Binder variants against the flagellar protein FliJ

The site on the flagellar FliJ protein of Alphaproteobacteria posed a problem of mixed chemistry. Its helices carried leucines and other nonpolar side chains among many arginines and glutamates, so a binder had to cover greasy patches while accommodating charges of both signs.

Target sequence: MKDLKPLIRLHQREVDERRRALATARERLEELRAQRQRFEEQVVAEKRVAGSDPTMAGLTYHGFAKQVIQRREQFERGDAMLQAEVARAEEAVTEAFRELKKFEQVQEQRDLAAKEARRRRETQMFDEVASIRFSRQQGEEEAG

Starting design, an 89-residue minibinder: SRAIRRAKEVIRSARELKRNAPPGNIMAIYFSSYIDTEASVTLRMLQRIRELLREDPENAEIIAAYLEREERKAERALDELEAYLRSLQ

In silico complex, binder last:
């Protein structure tokens, strides 16, 4: 009797859920990095505009520079957090898979034991049948 | 179940944080989604084990021992998620 199959199915589902969460975590990191790239292109474009007009450069530089510094810090923190999220999601997949394999191995051993017990009963029944045939054959020869 | 109640509370708090976060707060949005996901997986796992315990009396001892182990793991995971929530507030 395979008593661990419900737990195996539960862990198969958990592995699938963890793989989907990992894919989502990786997508979030890619999205953040794309946003960061677009922001840096915007910074380059605005510096070029400011460089072409000295009066505008003087009026807006402090506000622009402060916002660029703050935004870069936000992107750096987000990137570190999302990298940590991806790492945790990778470990969760690995751990879920290890748990699944533990239950699969236990169930396999139970299945093999049940098969061996069944084979022993069948072999014993065959020996009993052969013994009956031998005794019947022996009695027929003596009576004859 | 203490772990199941705690997981529900963490999920509620994470979703509230996400609703209240300013749209430009990248950290709050991503972090609350991560916490929601982790607590939700934990909650569903514990609920399924409790269902199995009720549905499979032949294996009740194995399932109950497994539930106890998974509840302890859940409590530790929830400790970390709660601390993470507090650091965002």

All structures were computed, and every effect on binding was judged from a prediction model's rating of the interface, not measured.

Round 1 made M45F in the binder's second helix and gave a far better predicted binder. Methionine and phenylalanine both rested against target L10 and E14, so the gain probably came from a broad, rigid ring covering that patch more effectively than a flexible chain. This variant became the working design.

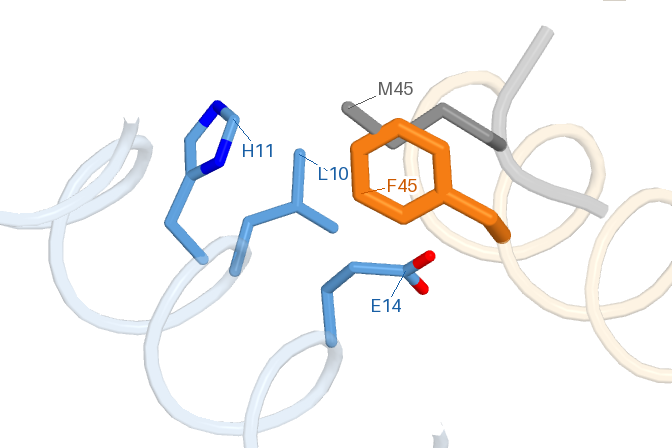
M45F is shown with target L10, H11 and E14, the old side chain in gray, the new one in orange and the target residues in blue. Only one of the repeated predictions is pictured each time, with dashes for its possible hydrogen bonds; the text goes by what most predictions agree on, which may be fewer bonds.

Round 2 introduced E38A in the same helix, which was superior by the score and was kept. The glutamate had formed a salt bridge with target R18, which alanine hardly reached. Farther away, binder M27 shifted from target R77 toward L32, G78 and L82, while binder I26 left target L32 and F75. The contacts did not clearly explain the gain.

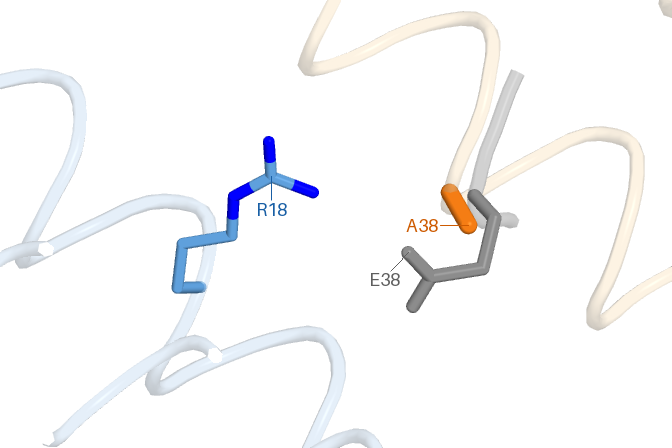
E38A is shown beside target R18.

Round 3 tried Y66L in the third helix and left predicted binding about the same. Tyrosine had touched target L7 and F103 and hydrogen-bonded to H11, whereas leucine only leaned on H11. The ring and hydroxyl seemed dispensable, but the working design kept them.

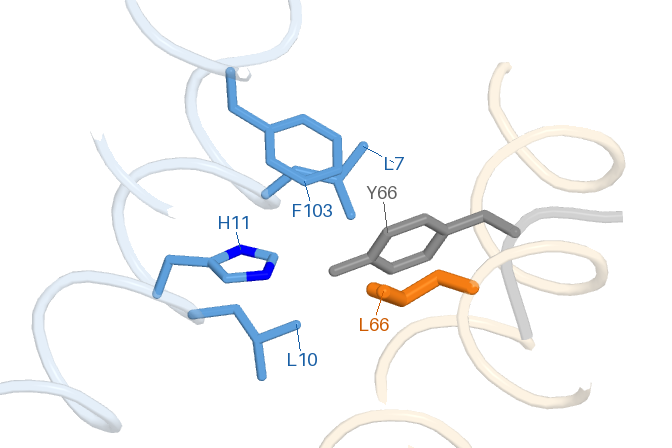
Y66L appears among target L7, L10, H11 and F103.

Round 4 combined V41S+R48E+E80W, producing a far poorer predicted binder that was set aside. Serine replaced valine's packing against target E17 and R18 with a hydrogen bond to E17. The charge reversal at binder position 48 exchanged a salt bridge to target E17 for one to R13, and the tryptophan reached target R88 from a position with no steady contact before. Each new interaction looked reasonable, and the loss could not be assigned to any one mutation.

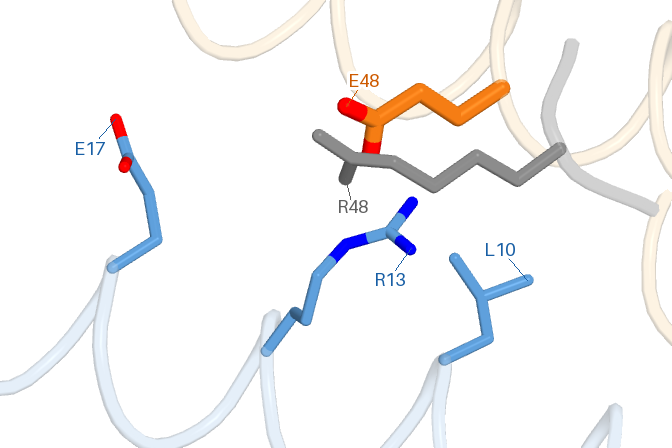
R48E is drawn with target L10, R13 and E17.

In round 5, L52V was far inferior by the score. Leucine had reached from the second helix to lie against target P6 and L7, while the shorter valine only grazed P6 and L10. Lost reach was a plausible cause, and leucine stayed.

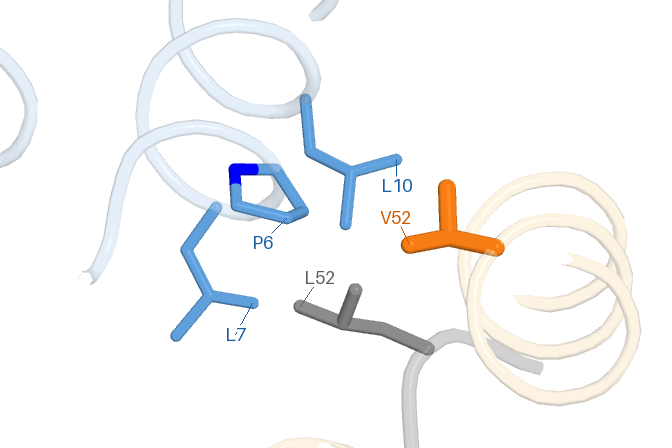
L52V is shown near target P6, L7 and L10.

Round 6 made S33A, also in the second helix, and yielded a much poorer predicted binder. Alanine settled against target R28, which serine had only brushed, but binder M27 and F31 both lost hold of target L82. Similar losses also accompanied harmless mutations, so the cause remained unclear. The variant was dropped.

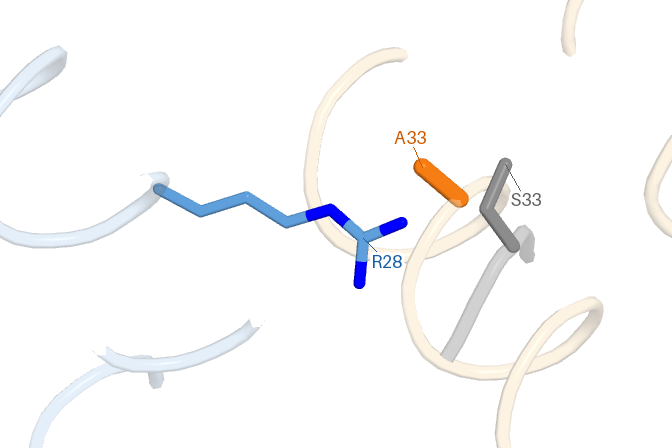
S33A is shown next to target R28.

Round 7 tested F31G, with no appreciable change in the score. Phenylalanine had covered target M81 and L82, and glycine made only glancing contact with M81 and E85. Binder M27 moved onto target R77 and M81, perhaps compensating for the missing ring. The working design was unchanged.

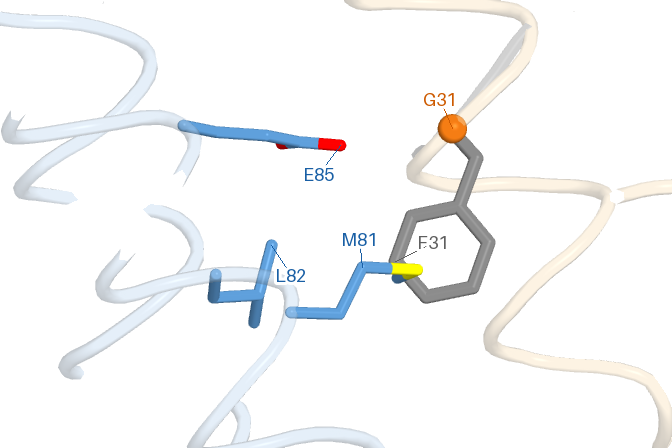
F31G appears with target M81, L82 and E85.

Round 8 placed T42D in the second helix, and the result was far inferior by the score. A hydrogen bond to target R18 became a salt bridge. The charge pair may not have repaid the cost of stripping water from aspartate, which is also a poor helix former. Threonine was retained.

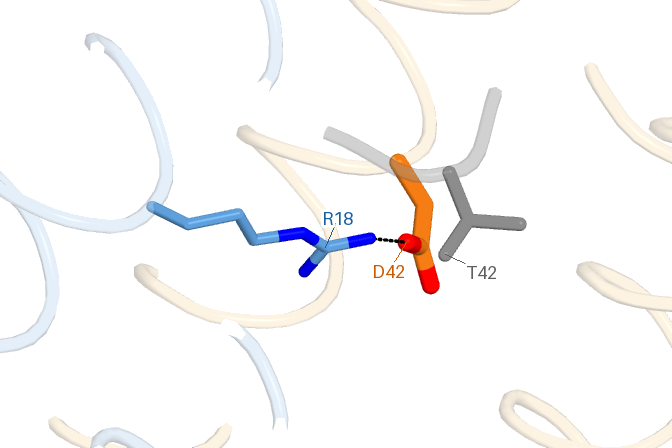
T42D is drawn beside target R18.

Round 9 joined F31G+S33A+A38E and gave a better predicted binder, which became the working design. Glycine gave up the ring's packing on target M81 and L82, alanine lay against R28, and the restored glutamate paired with R18 again. The backbone of binder G24 gained a hydrogen bond to target R71, and binder I26 met target L32 and Q74. Taken singly, glycine had been neutral and the other two residues disfavored, so their effects apparently depended on one another, perhaps through a reseating of this end of the helix.

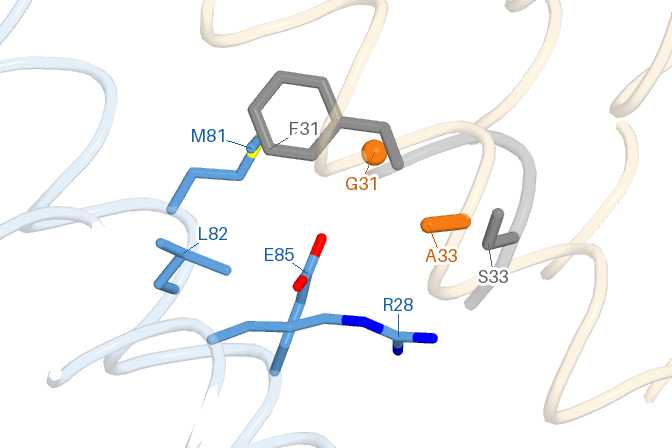
F31G and S33A are shown with target R28, M81, L82 and E85.

In round 10, Y84H in the third helix scored level with the working design and was not adopted. Histidine preserved tyrosine's contact with target M81 and its hydrogen bond to E85, losing only the packing against E85. A smaller polar ring appeared sufficient.

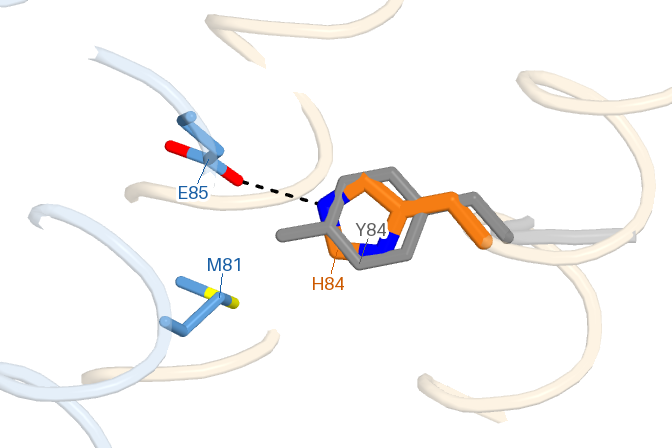
Y84H is shown near target M81 and E85.

Round 11 made F45Y, an equally good predicted binder. Both rings lay across target L10, H11 and E14, suggesting that the ring did the work and the hydroxyl added little. Phenylalanine remained.

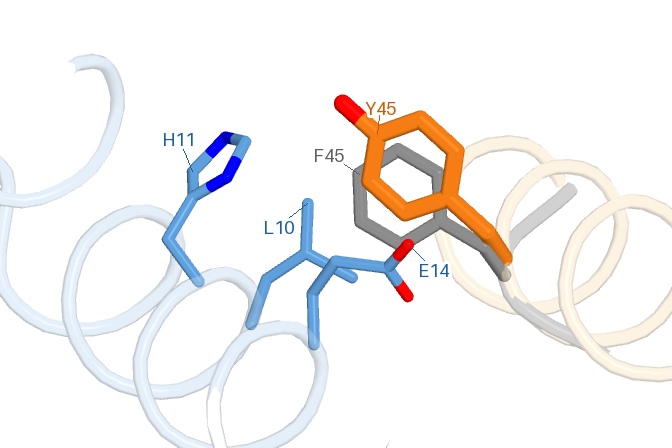
F45Y appears with target L10, H11 and E14.

Round 12 put N59I in the loop between the binder's second and third helices, and the score hardly moved. Either side chain touched target M1, and a greasier partner for that probably mobile chain end brought no evident benefit. Asparagine was kept.

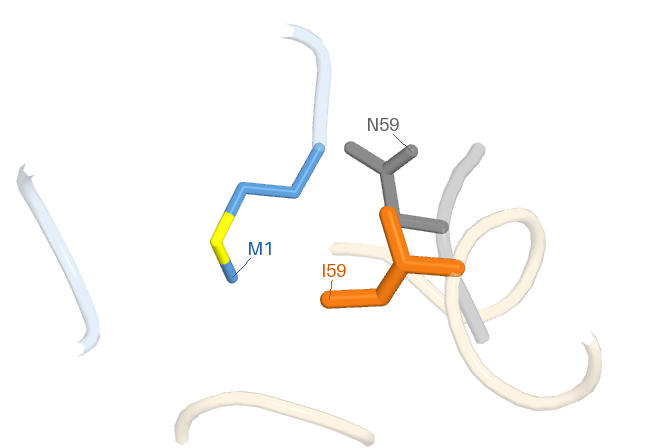
N59I is drawn next to target M1.

Round 13 tried Y84F, which was neither superior nor inferior by the score and was not carried forward. The ring stayed on target M81 but lost its contacts with E85, including the hydrogen bond. Together with the histidine variant, this suggested that the E85 contacts contributed little from this position.

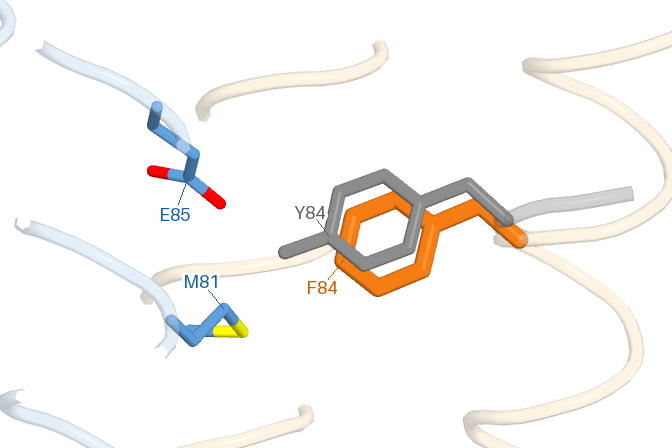
Y84F is shown with target M81 and E85.

Round 14 combined I49M+I62V+R69A and gave a comparable predicted binder. Methionine took over isoleucine's contact with target L10, valine stayed on M1, and alanine gave up only a faint contact with E99. With those nonpolar contacts conserved, little had changed chemically, and the working design stood.

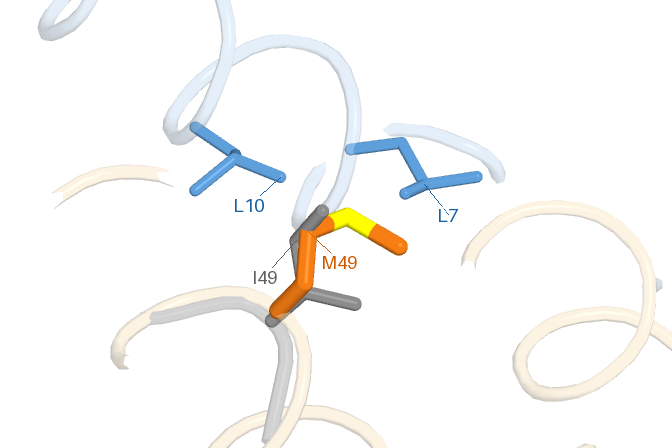
I49M appears beside target L7 and L10.

In round 15, Y30F+F45H+L52K came out about even by the score and was not adopted. Binder F30 lost tyrosine's hydrogen bond to target Q35 but packed against Q35 and L32 as well as R28, E31 and L82. Histidine held only target E14, and lysine left P6 and L7 for L10, near the like charge of R9. Gains and losses may have canceled, or a ring at position 45 and a long chain at 52 may have been enough.

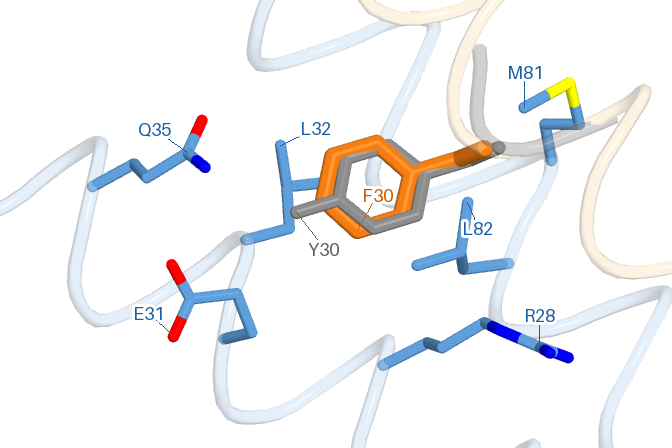
Y30F is shown among target R28, E31, L32, Q35, M81 and L82.

Round 16 made Y34Q+E38Q+Y84F, leaving predicted binding essentially unchanged. Binder Q34 remained against target E85 and added a hydrogen bond to R88. Binder Q38 lost the salt bridge to target R18, and the phenylalanine kept only M81. The hydrogen bond from binder T42 to target R18 also disappeared, so neither polar link to that arginine seemed essential in this combination. None of the mutations was retained.

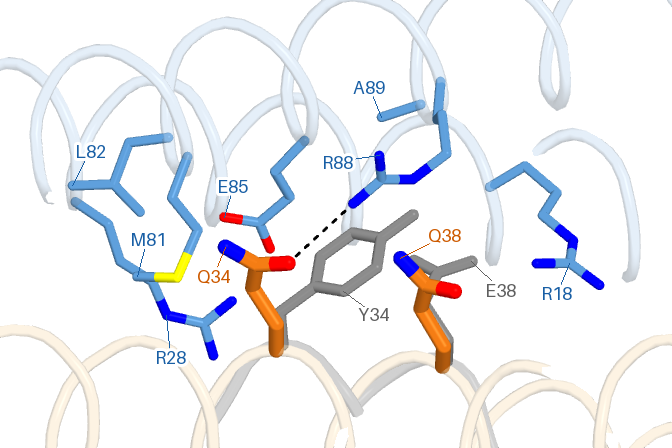
Y34Q and E38Q are drawn with target R18, R28, M81, L82, E85, R88 and A89.

Round 17 introduced G31I and produced a poorer predicted binder. Isoleucine pressed against target M81, which glycine had scarcely touched, while binder T42 lost its bond to target R18 and binder F45 left target H11. Those same losses had been harmless in round 13. Since phenylalanine had earlier matched glycine here, branching close to the backbone was a likelier problem than size. Glycine stayed.

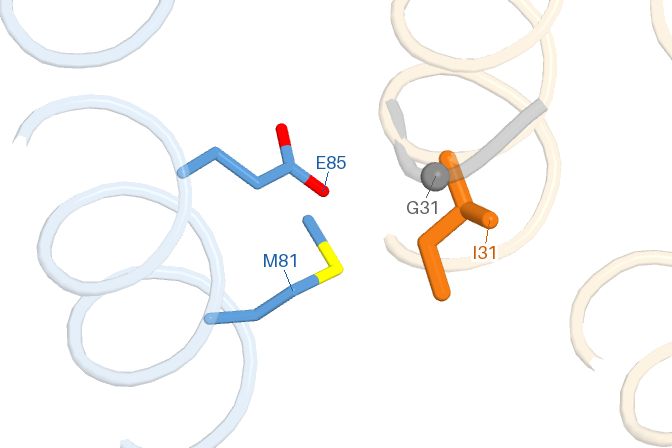
G31I is shown near target M81 and E85.

Round 18 tested A33E, which tied with the working design by the score and did not replace it. Glutamate maintained alanine's packing on target R28 and added a salt bridge and a backbone hydrogen bond to it. The new attraction may have been offset by the cost of ordering and dehydrating the charged side chain.

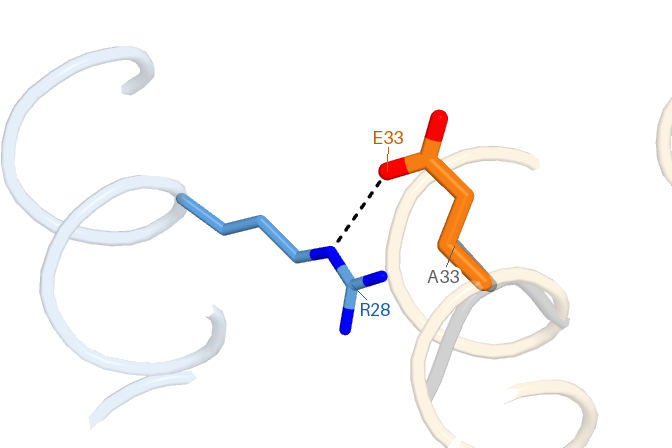
A33E appears beside target R28.

The best design overall came from round 9. It differed from the start by F31G+S33A+M45F and was a far better predicted binder, with a confidently modelled interface.

Final sequence: SRAIRRAKEVIRSARELKRNAPPGNIMAIYGSAYIDTEASVTLRFLQRIRELLREDPENAEIIAAYLEREERKAERALDELEAYLRSLQ

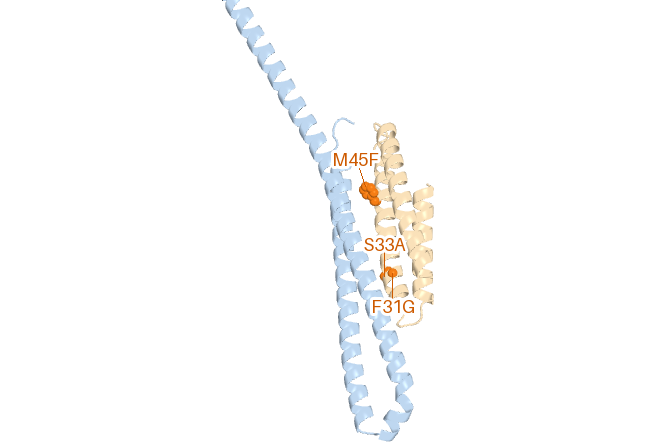
The whole final complex is shown with the target in pale blue, the binder in pale orange and the side chains that differ from the start as orange spheres.

The predictions favored a binder whose second helix carried most of the interface. The clearest preference was for an aromatic ring at binder position 45, either phenylalanine or tyrosine, over target L10, H11 and E14. Position 52 favored the reach of leucine toward target P6 and L7, with lysine tolerated in one combination, and position 42 favored neutral threonine beside target R18. At the other end, binder I26, M27 and Y30 covered the patch around target L32, F75, M81 and L82. Small residues at binder positions 31 and 33 helped when introduced together with E38, although position 33 then accepted glutamate too.

Binder positions 59, 66 and 84 tolerated the substitutions tried. The predictions disfavored valine at 52, aspartate at 42, isoleucine at 31, S33A on its own and V41S+R48E+E80W as a set. Despite the target's many charges, no single mutation that added a salt bridge improved predicted binding, so side-chain shape and fit appeared to be better guides than charge pairing alone.